Q: The target is a transcriptional regulator from Enterobacteriaceae, with this sequence: MSKEKLKQVIAEKRRMTIGQITDLLISGDLRRELGMDKTEFAELVSAMRATIRRIEGFESTPRMGLIFKTASTLRISIQFPECGN

The starting nanobody, numbered sequentially and not by an antibody scheme, is: EVQLVESGGGLVQPGGSLTLSCAASGFTVSGTALAWYRQAPGKKRELVAYILSGGSTDYMKSVKGRFTISRDNAKNSVYLQMNSLRAEDTAVYYCAAAIISTNYIYWGQGTLVTVSS

Computed backbone of the complex, before any changes:
């Protein structure tokens, strides 16, 4: 997702799937579009800096709690796909 | 069960090319973030490239422009096309998948790439 499209999505309170939020957390694009380093973003979403570092390094997956906290903090509506399929 | 099986490694001369393949089972690659890592002898493992669930890609600086990660949803596979190979690209290459539903990263066993004259 381009930086300009990301700014537009946040401003418009668009819906995102769990996969889209996960992609933004792994890439680090979300925090960079907010102008935040890893420490600032970790504080924003109530996580440790090391958690953000490991996710962006492809060393761990974001936990669902982090995904939900990220969405709620940034007023992103989570779009759930059809379950179990 | 989740499995990743790498293949395509081998011995190649500097300037040559190789294509690494990663066949996935137990999940679909189309909705999954996948990556290639490498580990050279005596070095720390390093992230080489990834492809996100939405298709966006990124690369480590030293391979950008030379390596291309791609995915084939019909074959449930991920590839690393490696061009203009250099001696410093010598490493074991690992395919990895970040699977949200299990909250775990799954790894293949690796495929050795040796770049030597």
């Amino acid at each position: 997702m381009s930086k300009e499209k990301l700014k537009q999505v946040i401003a418009e309170k668009r819906r995102m799937t769990i996969g889209q939020i996960t992609d933004l957390l792994i890439s680090g694009d979300l925090r960079r579009e907010l102008g935040m380093d890893k420490t600032e973003f970790a504080e924003l979403v109530s996580a440790m800096r090391a958690t953000i570092r490991r996710i962006e390094g492809f060393e761990s997956t974001p936990r669902m709690g982090l995904i939900f906290k990220t969405a709620s903090t940034l007023r992103i509506s989570i779009q759930f796909p059809e379950c179990g399929n | 069960e989740v499995q990743l099986v790498e293949s395509g490694g081998g011995l190649v001369q500097p300037g040559g090319s190789l294509t690494l393949s990663c066949a996935a089972s137990g999940f679909t690659v189309s909705g999954t973030a996948l990556a290639w890592y490498r580990q050279a002898p005596g070095k720390k493992r390093e992230l080489v490239a990834y492809i996100l669930s939405g298709g966006s890609t990124d690369y480590m600086k030293s391979v950008k422009g030379r390596f291309t990660i791609s995915r084939d949803n019909a074959k449930n596979s991920v590839y690393l096309q490696m061009n203009s190979l250099r001696a410093e690209d010598t490493a074991v290459y690992y395919c990895a998948a970040a699977i949200i539903s299990t909250n775990y990263i799954y790894w293949g066993q690796g495929t050795l790439v040796t770049v030597s004259s």

Every structure here is modelled, and every outcome is a prediction drawn from the modelled interface, not a measurement.

What happens when the binder's CDR3 takes the replacement Ile105 to Leu?

A: Predicted binding is reduced, so the starting design remains the running best. Ile105 lies against the target's loop residues Phe58, Glu59 and Ser60, while leucine keeps the first two and loses Ser60. The two side chains are equal in size, which suggests that isoleucine's branch near the backbone fits this loop better.

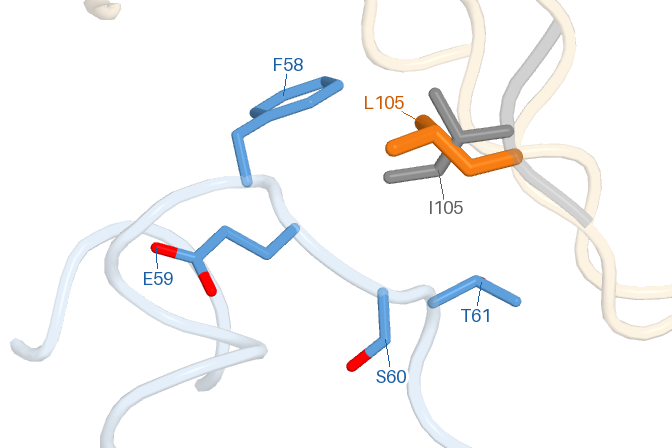
Ile105 to Leu beside target Phe58, Glu59, Ser60 and Thr61, with the old side chain gray, the new one orange and target residues blue. Each close-up shows one of several predicted models, with close polar atoms joined by dashes; only those that persist from model to model count as bonds in the text.

Q: What about Tyr50 to Lys, in CDR2?

A: It is predicted to be tolerated, with no clear gain, and is not carried forward. Like tyrosine, lysine rests against target Phe58, and it adds hydrogen bonds to the backbone of target Ile26 and Glu56. Binder Leu47 also picks up target Gly57. These additions may simply offset the loss of the aromatic ring.

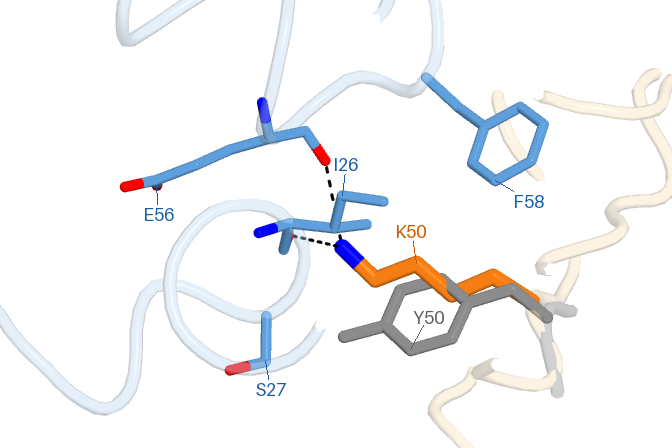
Tyr50 to Lys, with target Ile26, Ser27, Glu56 and Phe58.

Q: How does Tyr104 to Arg, in CDR3, fare?

A: Predicted binding is essentially unchanged, and the running best keeps tyrosine. Either side chain only grazes target Thr61, so exchanging a ring for a positive charge probably alters little at the interface.

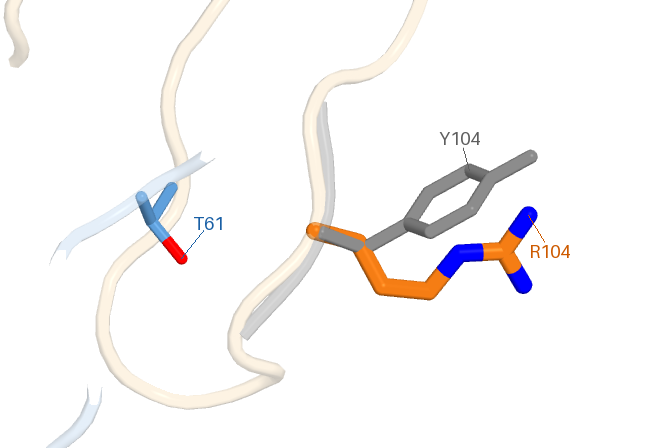
Tyr104 to Arg, with target Thr61.

Q: And Ala96 to Met, in the same loop?

A: This replacement is predicted to be severely damaging. Ala96 makes only glancing contact with target Phe58, and the methionine design cannot be placed on the target with confidence. There may be no room for a long side chain at the base of CDR3, though no reliable contacts are available to confirm that.

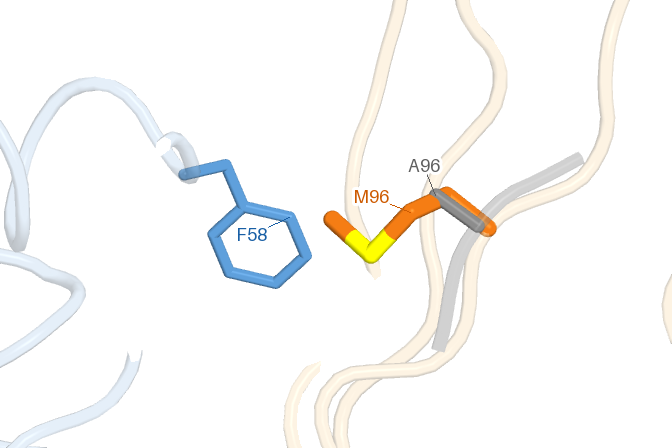
Ala96 to Met, with target Phe58.

Q: What comes of pairing Ala33 to Pro, in CDR1, with Asn103 to Gly, in CDR3?

A: The design outperforms the start in silico and becomes the running best. Ala33 touches only target Phe58, whereas proline also reaches Ile26 on a target helix, plausibly covering more hydrophobic surface. Asn103 hydrogen-bonds to target Thr61 and leans on Arg63, while glycine bonds to both through its backbone. Both replacements carry forward, and neither can be credited alone.

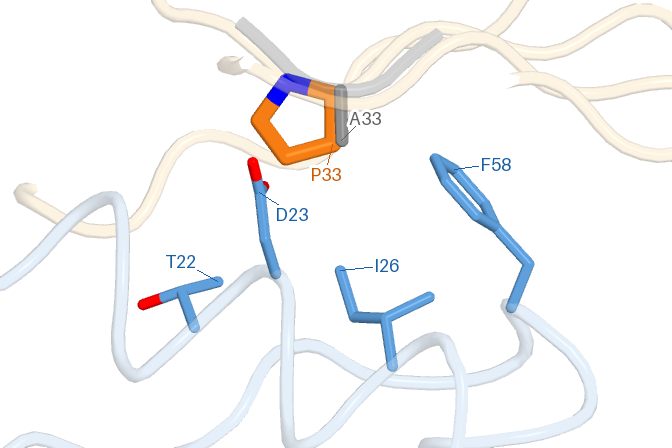
Ala33 to Pro, with target Thr22, Asp23, Ile26 and Phe58.

Q: How about Ser53 to Asp, in CDR2, with Thr102 to Ser, in CDR3?

A: This is a much poorer predicted binder than the running best. Ser53 hydrogen-bonds to the backbone of target Gly19 and holds target Asp23 through both side chain and backbone. Aspartate keeps only its backbone bond to Asp23 and brings two negative charges together. Binder position 102 goes from no steady contact to brushing target Arg63. Charge repulsion seems the likelier cause, although the pairing does not isolate it.

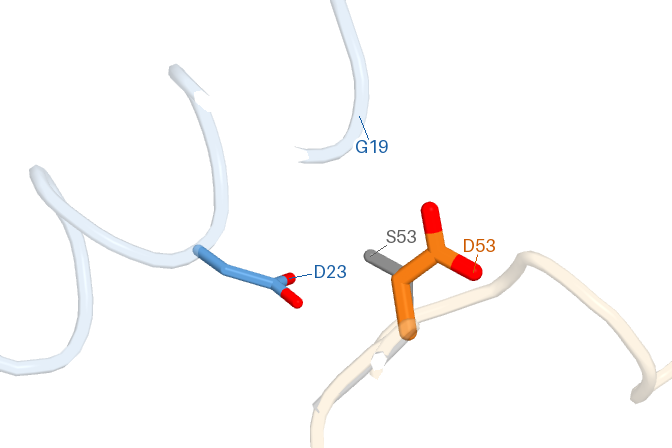
Ser53 to Asp, with target Gly19 and Asp23.

Q: What do Pro33 to Val and Tyr50 to Leu do together?

A: Predicted binding is sharply reduced. In the running best, both binder residues sit against target Ile26 and Phe58, but the new design has no dependable bound arrangement. Valine and leucine are both hydrophobic, so shape may matter here as well as greasiness. Either replacement could be responsible.

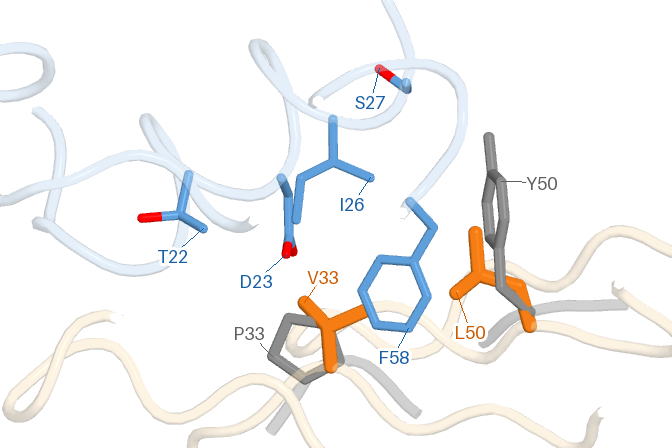
Pro33 to Val and Tyr50 to Leu, with target Thr22, Asp23, Ile26, Ser27 and Phe58.

Q: What is the result of Leu52 to Asn, in CDR2?

A: The design underperforms in silico by a wide margin. Leu52 lies along the target helix at Asp23 and Ile26, and with asparagine the binder's placement becomes uncertain. A polar amide is presumably a poor substitute for leucine against the nonpolar side chain of Ile26.

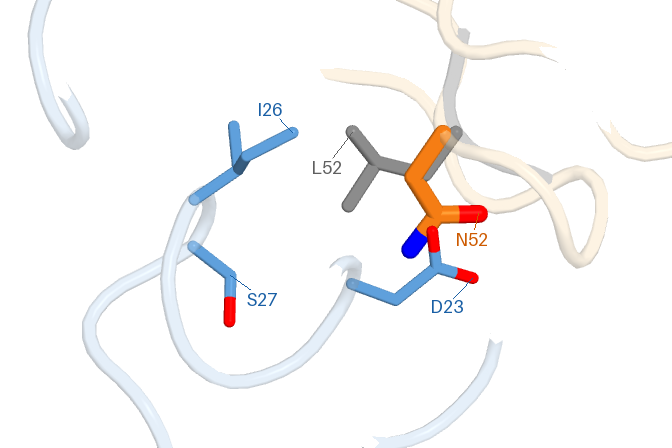
Leu52 to Asn, overlaid on the earlier design's pose, with target Asp23, Ile26 and Ser27.

Q: And Ser53 to Lys, combined with Ala98 to Ile in CDR3?

A: The pair is predicted to be highly damaging. In the running best, Ser53 bonds to target Gly19 and Asp23, and Ala98 touches target Phe58. Lysine might seem a natural partner for Asp23, but no trustworthy complex emerges to show such a pairing. This design alone cannot divide the blame between the replacements.

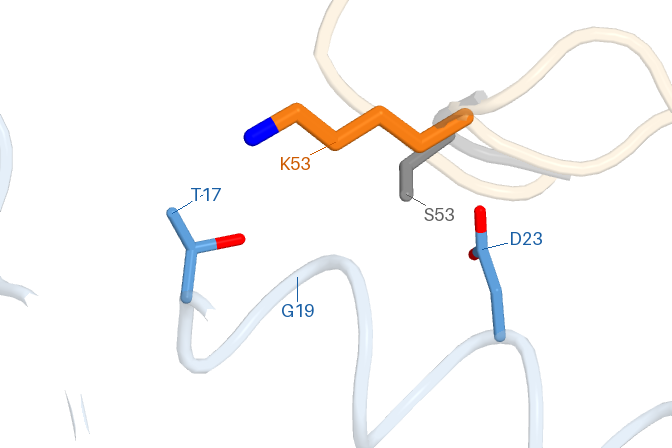
Ser53 to Lys, with target Thr17, Gly19 and Asp23.

Q: Within CDR3, what about Ile100 to Val with Ile105 to Ser?

A: The design is a poorer predicted binder. Val100 keeps isoleucine's contact with target Thr22 and adds Met64 and Ile67. Ser105 gives up the packing against target Phe58, Glu59 and Ser60 for hydrogen bonds to Thr61. That threonine also gains contact with binder Ala98 and a backbone bond from Tyr104, while losing one from Gly103. The new contacts may not repay the lost packing, but the two replacements are not separated.

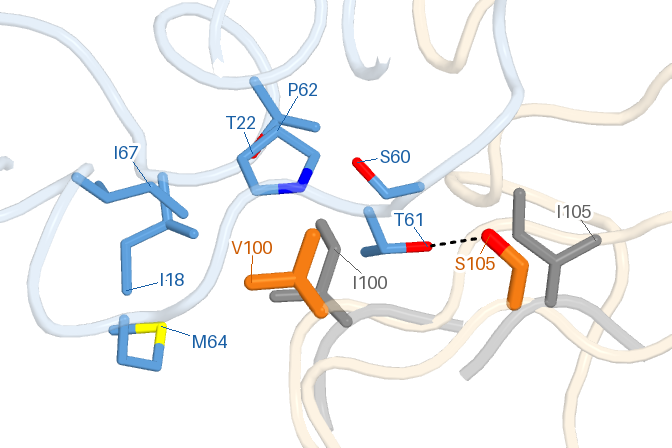
Ile100 to Val and Ile105 to Ser, with target Ile18, Thr22, Ser60, Thr61, Pro62, Met64 and Ile67.

Q: How does Ser53 to Gln with Gly103 to Tyr compare?

A: It underperforms the running best in silico. Gln53 retains the backbone bond to target Asp23 but lacks serine's side-chain bonds to Gly19 and Asp23. Tyr103 keeps the backbone bond to target Thr61 and trades the one to Arg63 for packing against Arg63 and Met64. Lost hydrogen bonds at either site could account for the decline.

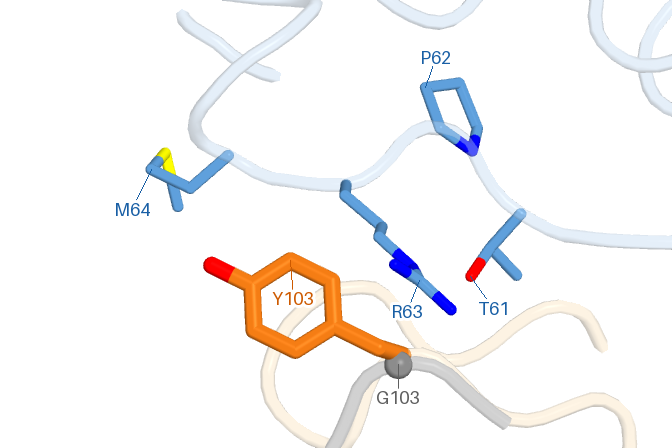
Gly103 to Tyr, with target Thr61, Pro62, Arg63 and Met64.

Q: What does Ser53 to Thr do?

A: Predicted binding is improved, and Thr53 joins Pro33 and Gly103 in the running best. Threonine preserves both hydrogen bonds to target Asp23 and also presses against that residue. The bond to target Gly19 disappears, as does the one from binder Gly103 to target Thr61. Keeping a hydroxyl while adding a methyl group probably gives a snugger fit on the helix.

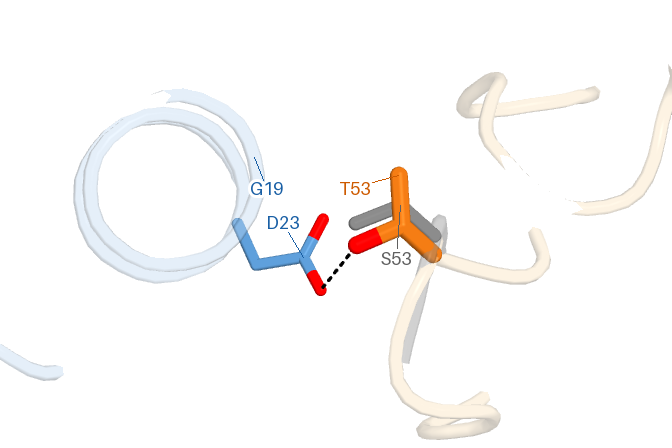
Ser53 to Thr, with target Gly19 and Asp23.

Q: And Thr53 to Lys, on its own?

A: That makes a far poorer predicted binder. Threonine's bonds and packing at target Asp23 give way to a model with no reliable binding position. Lysine is enough to cause the drop by itself, which suggests that this site favors a short hydroxyl side chain over a long one, even of complementary charge.

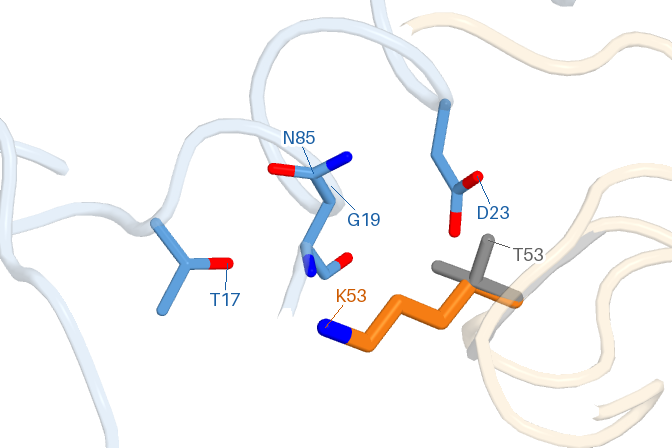
Thr53 to Lys, with target Thr17, Gly19, Asp23 and Asn85.

Q: What happens with Pro33 to Leu?

A: Predicted binding is greatly reduced. Proline nestles against target Ile26 and Phe58, while the leucine design yields no convincing complex. Together with the earlier design containing Val33, this hints that the space suits a compact residue better than a branched one.

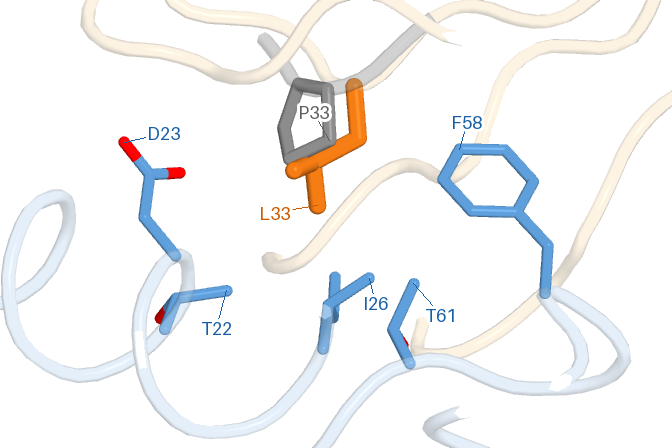
Pro33 to Leu, with target Thr22, Asp23, Ile26, Phe58 and Thr61.

Q: How does Ala98 to Met fare?

A: It is predicted to be advantageous, and this design becomes the running best. Alanine reaches only target Phe58, whereas methionine spans Ile26, Phe58, Thr61 and Pro62. Its flexible, nonpolar chain appears to fill space between the target's helix and loop, outweighing a lost hydrogen bond from binder Tyr37 to the backbone of target Gly57.

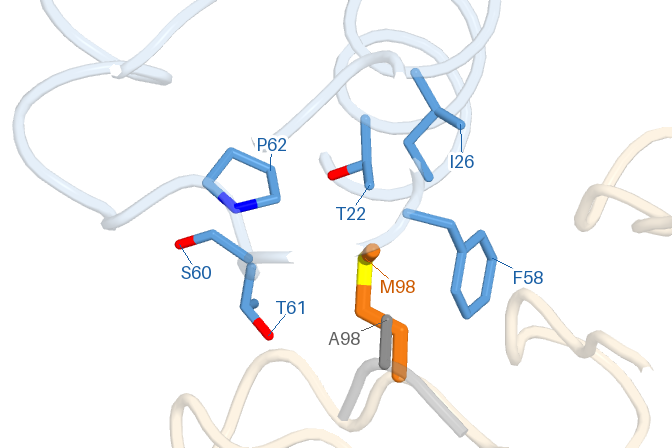
Ala98 to Met, with target Thr22, Ile26, Phe58, Ser60, Thr61 and Pro62.

Q: What about Tyr104 to Val?

A: The replacement is predicted to be tolerated, leaving the running best as it is. Valine, like tyrosine, only skims target Thr61. Since arginine also makes little difference, this side chain probably contributes little to the interface.

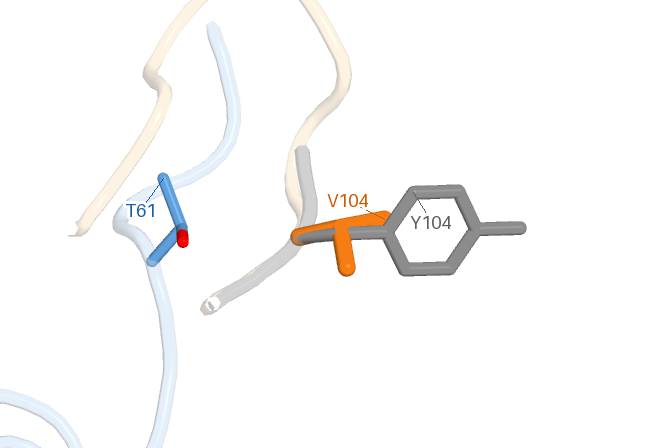
Tyr104 to Val, with target Thr61.

Q: What follows from Ala35 to Val, in CDR1?

A: The design underperforms badly in silico. Valine touches target Phe58 just as alanine does, but the binder's framework residue Tyr37 loses its packing against that ring. The two extra methyl groups may crowd the pocket and keep Phe58 from seating properly.

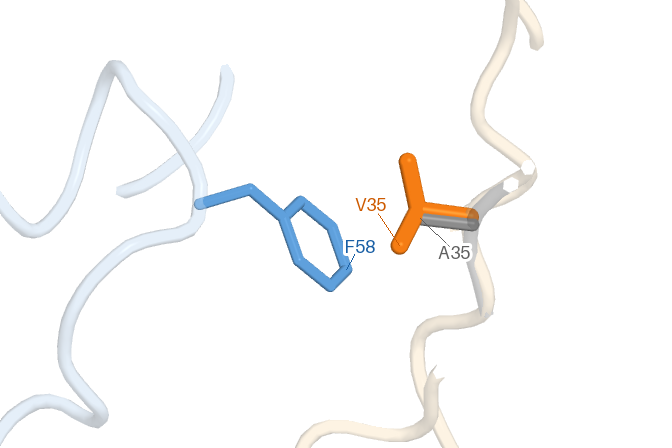
Ala35 to Val, with target Phe58.

Q: And Leu52 to Ile?

A: Predicted binding is reduced, so leucine stays. Both isomers contact target Asp23 and Ile26, and the contacts therefore do not explain the difference. A subtle preference for leucine's shape is possible.

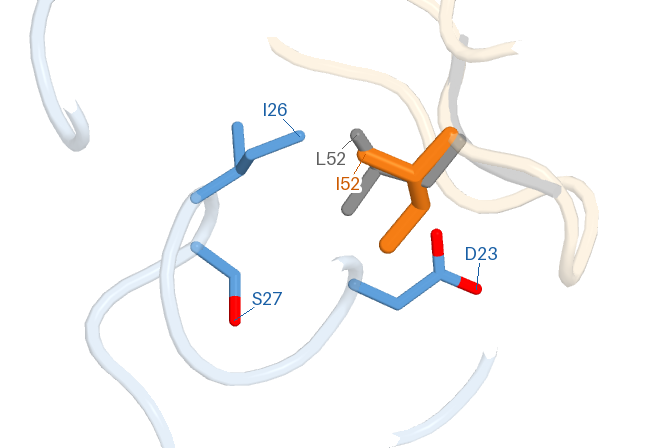
Leu52 to Ile, with target Asp23, Ile26 and Ser27.

Q: What is the effect of Gly103 to Asp?

A: It is predicted to be damaging, and glycine is retained. In the running best, Gly103 makes only faint contact with target Thr61. Aspartate hydrogen-bonds to Thr61 and lies against target Arg63 with a salt bridge, while binder Ile100 gains target Pro62. These gains do not account for the outcome. Stripping water from the charge or losing glycine's backbone freedom might cost more than they return.

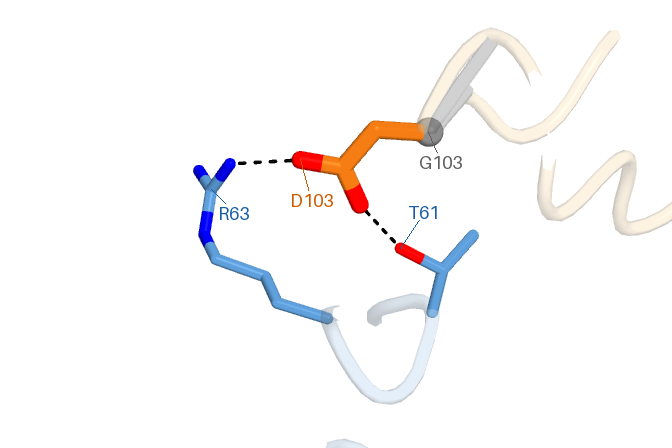
Gly103 to Asp, with target Thr61 and Arg63.

Q: Which design is best overall?

A: It is the one combining Ala33 to Pro, Ser53 to Thr, Ala98 to Met and Asn103 to Gly. It is a far better predicted binder than the start, and its interface is modelled with confidence. Its sequence is: EVQLVESGGGLVQPGGSLTLSCAASGFTVSGTPLAWYRQAPGKKRELVAYILTGGSTDYMKSVKGRFTISRDNAKNSVYLQMNSLRAEDTAVYYCAAMIISTGYIYWGQGTLVTVSS

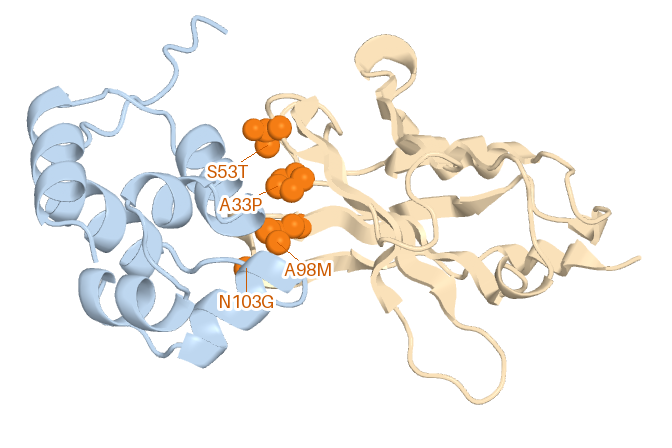
The whole final complex, with the target pale blue, the binder pale orange and the side chains that differ from the start as orange spheres.

Q: What does this target want from a binder?

A: The predictions favor a closely fitted hydrophobic pocket around target Phe58, built from binder Pro33, Ala35, Tyr37, Leu47, Tyr50, Met98 and Ile105. Pro33, Tyr50 and Met98 also cover target Ile26, and Tyr37 hydrogen-bonds to the Phe58 backbone. The preferred side chains are compact at 33, small at 35 and 96, long and nonpolar at 98, and isoleucine at 105. Position 50 accepts lysine as well as tyrosine.

Along the target helix, they favor binder Leu52 against Asp23 and Ile26, and Ile100 against Thr22. Target Asp23 is held by the binder's backbone at 53 and 54 and by a short hydroxyl side chain at 53, preferably threonine. At the edge, glycine is preferred to aspartate at binder position 103, while 104 is permissive.

The predictions argue against extra bulk at binder positions 33, 35 and 96, charged or long side chains at 53, and asparagine or isoleucine at 52. Added hydrogen bonds or a salt bridge do not by themselves improve predicted binding, and close fit around the target's Phe58, Ile26 and Asp23 appears to count for more.